User: The target is a hemerythrin domain-containing protein from a Betaproteobacteria bacterium: MRRSQRSQGASRSRLPSVIISAHPRSGIMIDALPNTVPGFDEPLAMLRACHDRIRRQLSVLERLCRHLPEFGCDADARKAALSILKYFDGAAPNHDADEEASLFPRLLDAAGADASALIERLAIEHAELKSLWRVMRPDIAAIEAGKRSVLTPDSVRRMRAAYLSHLDCEEAELFPLAAARLDAAALQAIGAEMAARREATYSPAR

The starting design is a 74-residue minibinder: SLASRMSREDKRELIRDFVRSYRWLRRRGSRRTQQAIVRLVRRLFGNQSPSEIQRLLDALADGDGDIDEILRDD

Computed backbone of the complex, before any changes:
Amino acid sequence: MRRSQRSQGASRSRLPSVIISAHPRSGIMIDALPNTVPGFDEPLAMLRACHDRIRRQLSVLERLCRHLPEFGCDADARKAALSILKYFDGAAPNHDADEEASLFPRLLDAAGADASALIERLAIEHAELKSLWRVMRPDIAAIEAGKRSVLTPDSVRRMRAAYLSHLDCEEAELFPLAAARLDAAALQAIGAEMAARREATYSPAR
Amino acid sequence: SLASRMSREDKRELIRDFVRSYRWLRRRGSRRTQQAIVRLVRRLFGNQSPSEIQRLLDALADGDGDIDEILRDD
């Protein structure tokens, strides 16, 4: 079993390739305008696509954590750290806002008591996830800068476990409830707000 | 502590995130869920009592107050 410590690619390569082929819609956000952003007419599907991107970055984080003890802070480590920083600093706040500003208020209005405990739990989990990222962020930034070659496995496991559990809960409980209780007008309004949020993020006035 | 490698500006950004969550929960959630945010702040920056942190979060959520008061040493 001495060589199993070097098989870092096996757990990463089996899942991301399938999920990556389902990701083309999230890549179109760079030019996010009404005619070039298909899928905001399906906002719950777009939220699930955002979850696939989060899972992919959590896999990059796990791979980076296993990589560093064997190879140090090499070019591959720095590229992985940059990818993680770009995602959790840039795209993840938009996903949180999609849920907190657009989805949760409408679902509370439509479903009342049936949604309130779930949404309060998820809002607290958002705060916990933001804290886990911001606590880890200095280490990831230092790795990206070539100034650190260590990432604490317990911190990575804790962040991944909390995030994956949160995403699973939203997919199993939040999205089905939203699909059952929100009418077409509410879903269209959520989609429009999601698109507008990315327009402000990826096409800022200079 | 858990926040020991964070710059002061990184700490301020996290407190801004907590204030946003706290404001949302105060408007829509139970007191228990507001106290969950108080516990997160204390876990990371905890030189102050729960009631003092809640007072500071209330002020910040109202647009008053100073983020750096959460970061002060007692």
């Amino acid at each position: 079993m001495r060589r199993s410590q070097r098989s870092q690619g096996a757990s990463r390569s089996r899942l991301p390739s399938v999920i990556i082929s389902a990701h083309p819609r999230s890549g179109i956000m760079i030019d996010a305008l009404p005619n070039t952003v298909p899928g905001f007419d399906e906002p719950l599907a777009m939220l699930r696509a955002c979850h696939d991107r989060i899972r992919r970055q959590l896999s990059v984080l796990e791979r980076l954590c296993r990589h560093l003890p064997e190879f140090g802070c090499d070019a591959d480590a720095r590229k992985a750290a940059l990818s993680i920083l770009k995602y959790f600093d840039g795209a993840a706040p938009n996903h949180d806002a999609d849920e907190e500003a657009s989805l949760f208020p409408r679902l509370l209005d439509a479903a009342g008591a049936d949604a309130s405990a779930l949404i309060e739990r998820l809002a607290i989990e958002h705060a916990e996830l933001k804290s886990l990222w911001r606590v880890m962020r200095p280490d990831i930034a230092a790795i990206e800068a070539g100034k650190r070659s260590v990432l604490t496995p317990d911190s990575v496991r804790r962040m991944r476990a909390a995030y994956l559990s949160h995403l699973d809960c939203e997919e199993a409980e939040l999205f089905p409830l939203a699909a059952a209780r929100l009418d077409a007008a509410a879903l269209q309004a959520i989609g429009a707000e999601m698109a507008a949020r990315r327009e402000a993020t990826y096409s800022p006035a200079r | 502590s858990l926040a020991s490698r964070m710059s002061r500006e990184d700490k301020r950004e996290l407190i801004r995130d907590f204030v946003r969550s706290y404001r949302w929960l105060r408007r829509r959630g139970s007191r228990r869920t507001q106290q969950a945010i108080v516990r997160l702040v204390r876990r990371l920056f905890g030189n102050q009592s729960p009631s003092e942190i809640q007072r500071l979060l209330d002020a910040l959520a109202d647009g008053d107050g100073d983020i750096d008061e959460i970061l002060r040493d007692d």

Where do they meet?

Expert: The binder's first two helices and opening loop lie against a mostly helical face of the target. It runs from hydrophobic Phe104, Leu108 and Ile119, past Ala123, Ile124 and Ala127, to charged Lys130, Arg134 and Asp139. All structures and binding outcomes here are computed; none is measured.

User: Will the target be bound less tightly after Ala36Pro in the binder?

Expert: No, about equally tightly in the prediction. Proline, in helix 2, rests against target Ile124 as alanine does. It often disrupts helices but appears tolerated here. The starting design remains the parent, the best so far, on which each replacement is made.

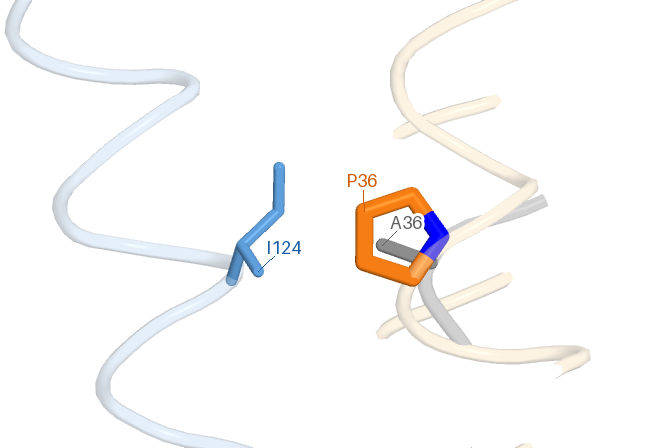
Ala36Pro beside target Ile124, with the old side chain gray, the new one orange and target residues blue. In every panel, a dashed line is a polar contact in that particular model; the text follows the consensus of the predictions, so the two can differ.

User: I only have budget for improvements. Does Phe18Leu qualify?

Expert: It qualifies; predicted binding goes up. In helix 1, phenylalanine touches target Ala127 and Ser131, while leucine keeps only Ala127. Binder Glu13 gains a salt bridge to target Arg134, and binder Arg20 no longer sits near the like charge of target Lys130. The smaller side chain may let the helix settle better. This becomes the parent.

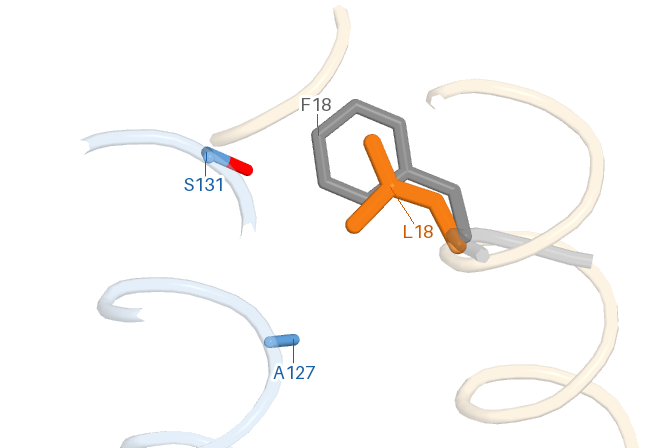
Phe18Leu with target Ala127 and Ser131.

User: Is binding lower or higher after Asp17Ile with Trp24Ile?

Expert: Much lower, as modelled. Both lie in helix 1. Trp24 covers target Phe104, Leu108, Ile119 and Ala123 and hydrogen-bonds to the Glu100 backbone, whereas isoleucine makes no lasting contact. Ile17 touches target Lys130 and Arg134, but the salt bridges from binder Asp17 and Glu13 to Arg134 disappear. Either replacement could be costly.

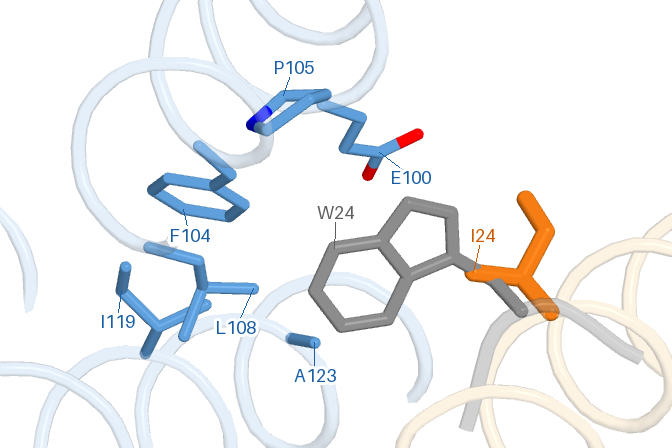
Trp24Ile with target Glu100, Phe104, Leu108, Ile119 and Ala123.

User: Does Arg5Gly retain, exceed or fall short of the parent's binding?

Expert: It falls short in the prediction. Arg5, in the opening loop, forms a salt bridge with target Asp139, and glycine has no side chain to offer. That pairing seems to outweigh any repulsion from nearby target Arg148, though glycine may also loosen the loop.

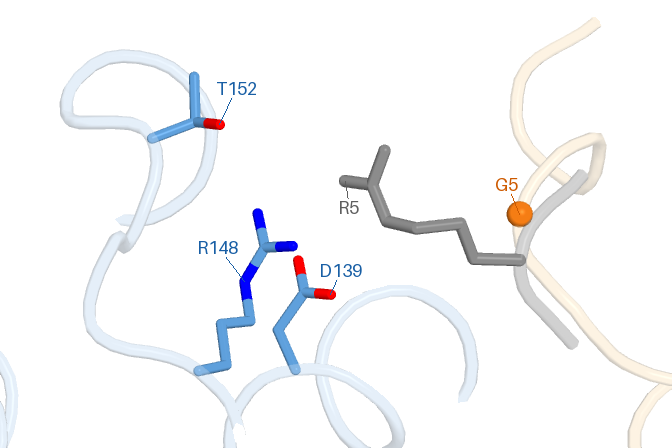
Arg5Gly with target Asp139 and Arg148.

User: Is Glu13Lys with Arg28Thr expected to increase affinity?

Expert: No, a large decrease is expected. Both are in helix 1. Lys13 puts a positive charge against target Arg134, where glutamate forms a salt bridge. Thr28 trades arginine's contact with target Leu108 for a hydrogen bond to Glu120, and binder Trp24 loses its backbone hydrogen bond. Charge reversal is a plausible cause, but it is not isolated.

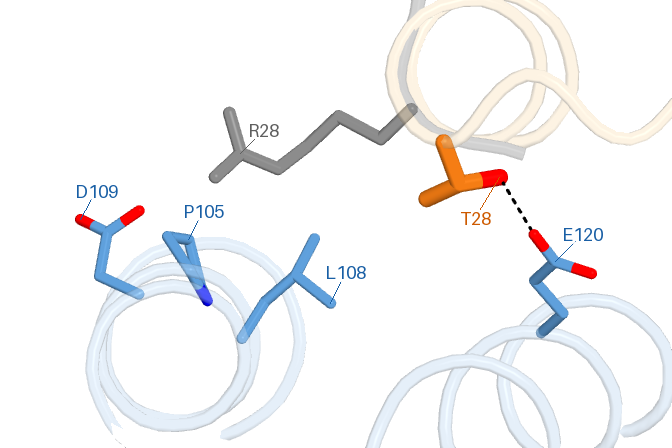
Arg28Thr with target Leu108, Asp109 and Glu120.

User: Will the target be held less tightly after Trp24Tyr?

Expert: Yes, less tightly, by prediction. Tyrosine keeps target Ala123 but loses Phe104, Leu108, Ile119 and the hydrogen bond to Glu100. Being aromatic is apparently not enough; its hydroxyl may suit this hydrophobic patch poorly.

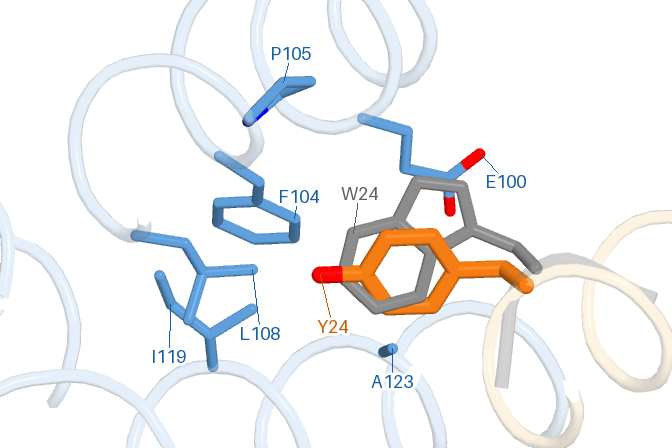
Trp24Tyr with target Phe104, Leu108, Ile119 and Ala123.

User: Does Leu2Phe with Leu44Gln earn a place in my budget?

Expert: It doesn't; predicted binding drops sharply. Phe2, in the opening loop, leans on target Val135, which leucine only grazes. Gln44, in helix 2, swaps nonpolar contact with target Ser131 for a hydrogen bond, and binder Glu13 loses its salt bridge. A polar group at 44 may spoil the packing, though either replacement could be responsible.

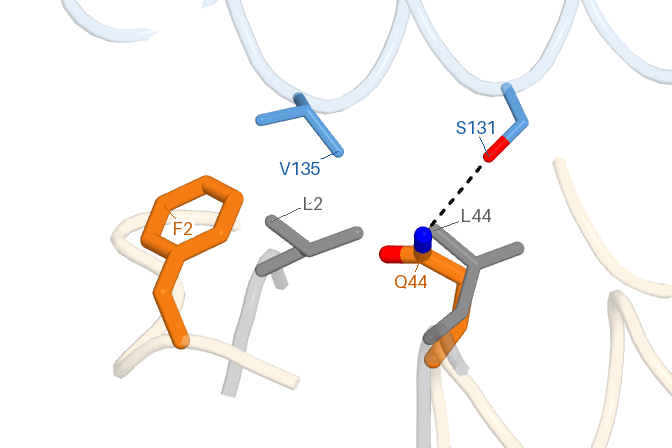
Leu44Gln and Leu2Phe with target Ser131 and Val135.

User: Is binding lower or higher after Trp24Phe with Thr33Ser?

Expert: Higher, as modelled. Phe24 gives up the hydrogen bond to target Glu100 but still covers Phe104, Leu108, Ile119 and Ala123, suggesting that nonpolar coverage matters more. Ser33, in helix 2, meets target Glu120 and Ile124 as threonine does, and binder Asp17 regains contact with target Lys130. Neither replacement can take sole credit, and both enter the new parent.

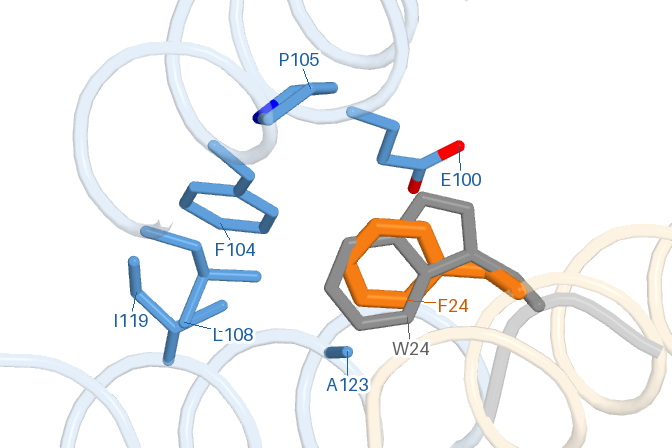
Trp24Phe with target Glu100, Phe104, Leu108, Ile119 and Ala123.

User: Does Leu2Ile with Phe24Leu match, exceed or fall short of the parent?

Expert: It is predicted to fall short. Ile2 sits more closely against target Val135, but Leu24 merely brushes Glu100, Phe104 and Ala123, losing Leu108 and Ile119. Leucine probably lacks the ring's reach, although it is not changed alone.

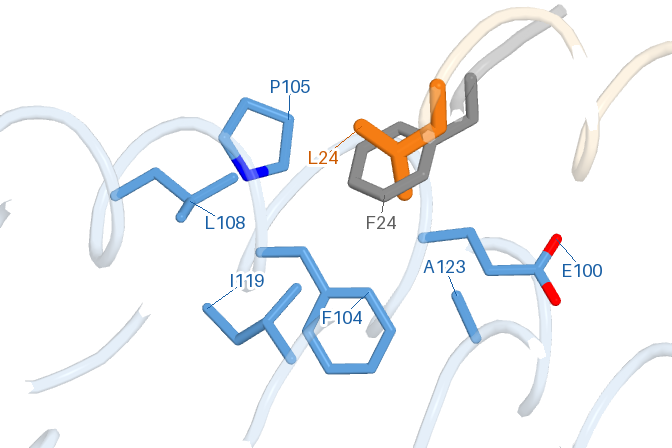
Phe24Leu with target Phe104, Leu108, Ile119 and Ala123.

User: Should Asp17Glu with Asp74Ala increase affinity?

Expert: No, little change is expected. Glu17 preserves the salt bridge to target Arg134 and the contact with Lys130, so either acid seems to serve. Position 74, at the binder's tail, has no stable contact in either form. The parent stays.

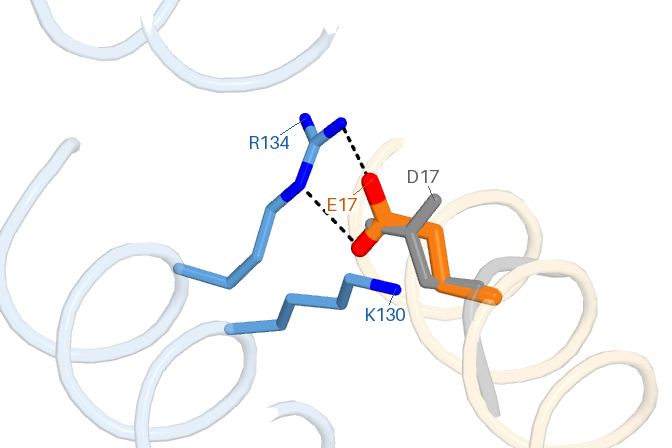
Asp17Glu with target Lys130 and Arg134.

User: Will Arg28Trp loosen the binder's hold?

Expert: No, the modelled hold is about the same. In this parent, Arg28 touches target Leu108 and forms a salt bridge with Asp109. Tryptophan loses the bridge but lies against Pro105 and Leu108, so added packing may offset it. Arginine is kept.

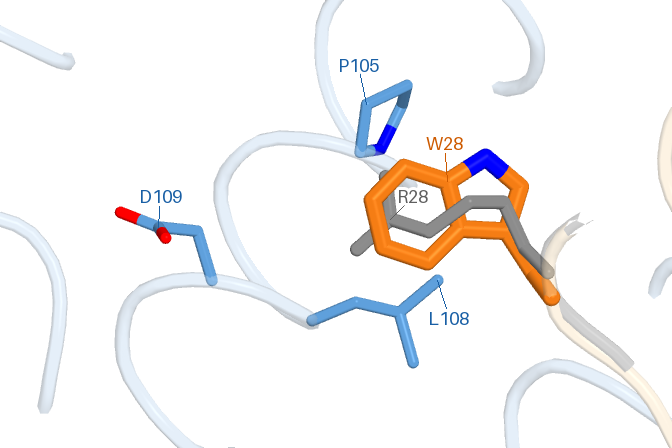
Arg28Trp with target Pro105, Leu108 and Asp109.

User: Does Leu2Glu qualify as an improvement?

Expert: It doesn't; predicted binding is flat. Glutamate, like leucine, only skims target Val135, so this loop position probably contributes little.

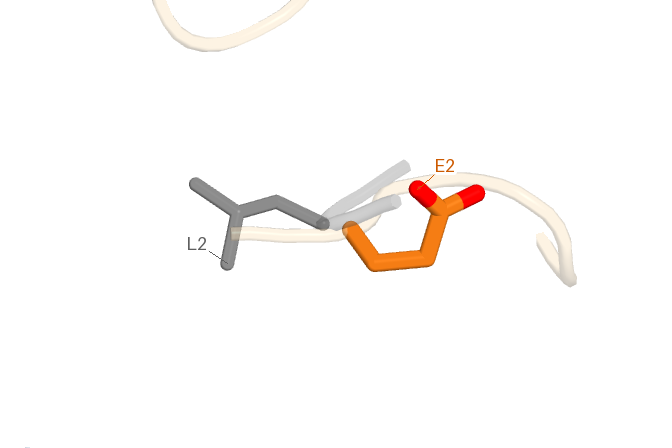
Leu2Glu, with no target residue close enough to draw.

User: Is binding lower or higher after Pro50Glu?

Expert: Neither; it is computed to be essentially the same. Position 50 lies in helix 3, where neither side chain engages the target.

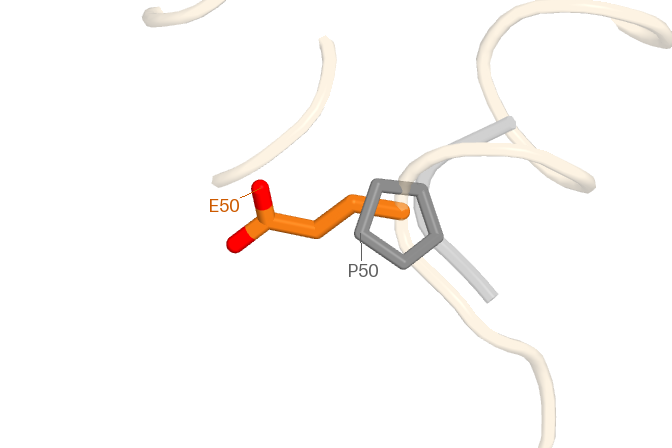
Pro50Glu, with no target residue near enough to show.

User: How does Leu2Glu with Asp74Ala compare with the parent?

Expert: It retains the predicted binding. Glu2 now rests against target Val135, with no evident benefit, and the tail still makes no lasting contact. Neither is carried forward.

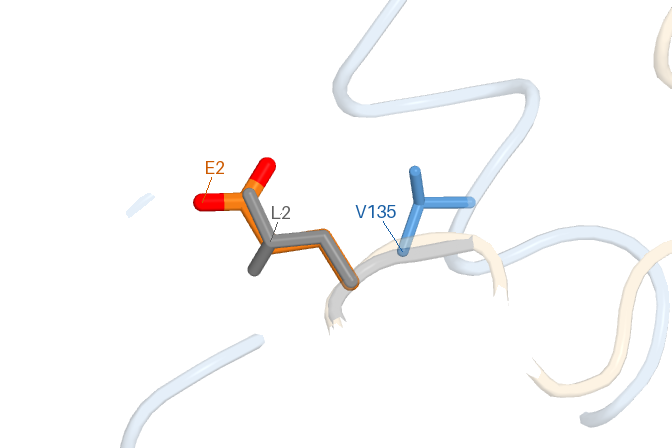
Leu2Glu beside target Val135.

User: Is Leu25Arg expected to increase affinity?

Expert: No, a large decrease is expected. Leu25, in helix 1, nestles against target Glu120 and Ala123. With arginine the predicted arrangement is unreliable, so its contacts cannot be read. A long, charged side chain may not fit here, even beside a glutamate.

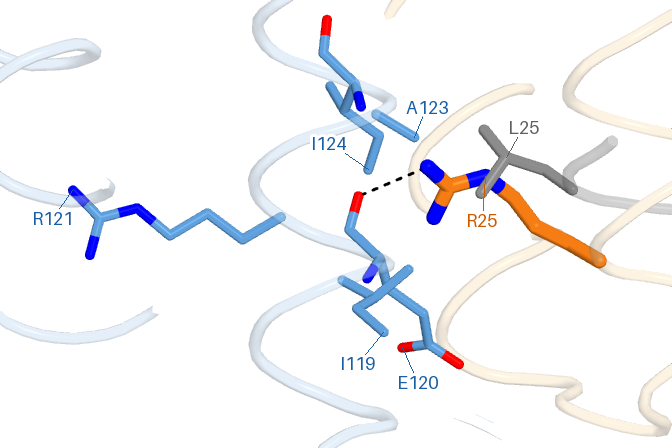
Leu25Arg with target Glu120, Ala123 and Ile124.

User: Will the target be bound less tightly after Ser4Ala?

Expert: No, about as tightly in the model. Neither residue at this opening-loop position makes lasting contact with the target.

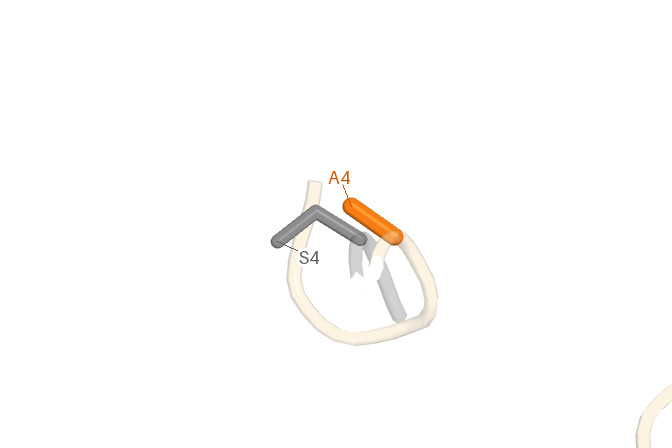
Ser4Ala, with no target residue close enough to appear.

User: Is Asp10Asn with Phe24Leu worth my budget?

Expert: It isn't; predicted binding goes down. In helix 1, Asp10 grazes target Arg137, while asparagine hydrogen-bonds to Arg134. Leu24 again makes only glancing contact, with target Phe104 and Ala123. Both Leu24 designs decline with different accompanying replacements, which points to the missing ring.

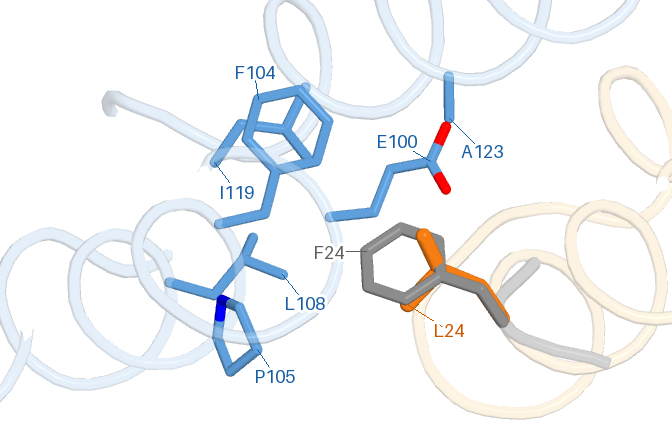
Phe24Leu with target Phe104, Leu108, Ile119 and Ala123.

User: Is binding lower or higher after Leu18Ala with Arg28Leu?

Expert: Lower, by prediction. Ala18 no longer reaches target Ala127. Leu28 touches target Leu108 and Glu120 but cannot form the Asp109 salt bridge. Binder Ser30, Leu40 and Leu44 also lose contacts, with target Glu120, Glu128 and Ser131 respectively. Alanine may be too small, but the two effects cannot be separated.

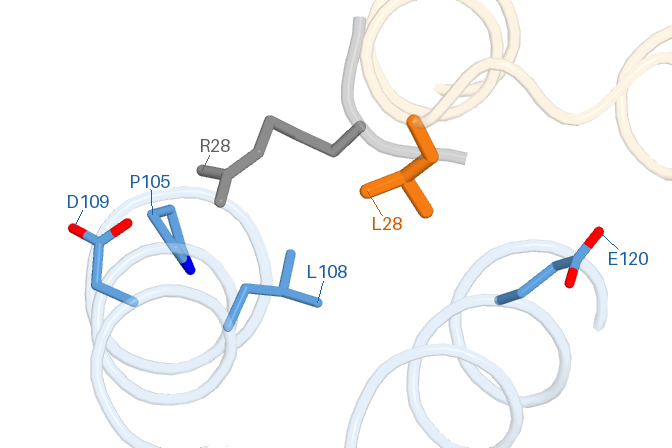
Arg28Leu with target Leu108, Asp109 and Glu120.

User: Which design is best overall?

Expert: The one carrying Phe18Leu, Trp24Phe and Thr33Ser, predicted to bind far better than the start, with a confidently modelled interface: SLASRMSREDKRELIRDLVRSYRFLRRRGSRRSQQAIVRLVRRLFGNQSPSEIQRLLDALADGDGDIDEILRDD

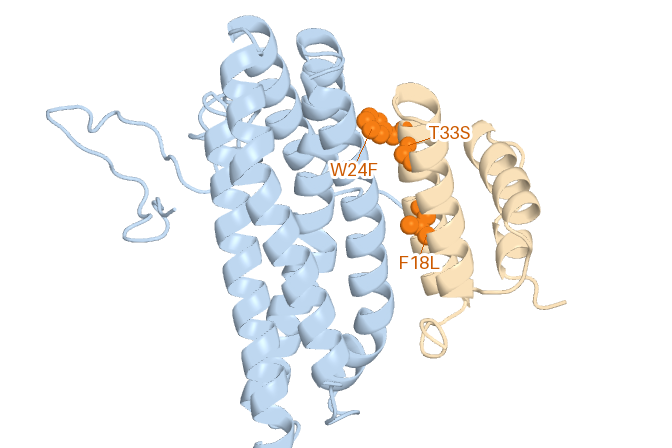
The final complex, with the target pale blue, the binder pale orange and side chains that differ from the start as orange spheres.

User: What does this target want from a binder?

Expert: The predictions favor a nonpolar center flanked by matched charges. Binder position 24 does best with phenylalanine or tryptophan spanning target Phe104, Leu108, Ile119 and Ala123. Leucine suits position 25, against target Glu120 and Ala123, and position 18, against Ala127. In the best design, binder Ser30 and Ser33 meet target Glu120, Ala36 meets Ile124, and Met6, Leu14, Leu40 and Leu44 cover the stretch from Ala127 to Val135.

Around this center, they favor binder Arg5 facing target Asp139, an acid at 17 facing Arg134, and arginine or tryptophan at 28 over Leu108. Binder positions 4, 50 and 74 tolerate the replacements tried, as does 2 with glutamate.

They disfavor arginine at 25, glycine at 5 and tyrosine at 24. Less certainly, because these come in pairs, they argue against leucine or isoleucine at 24, lysine at 13, isoleucine at 17, alanine at 18 and glutamine at 44.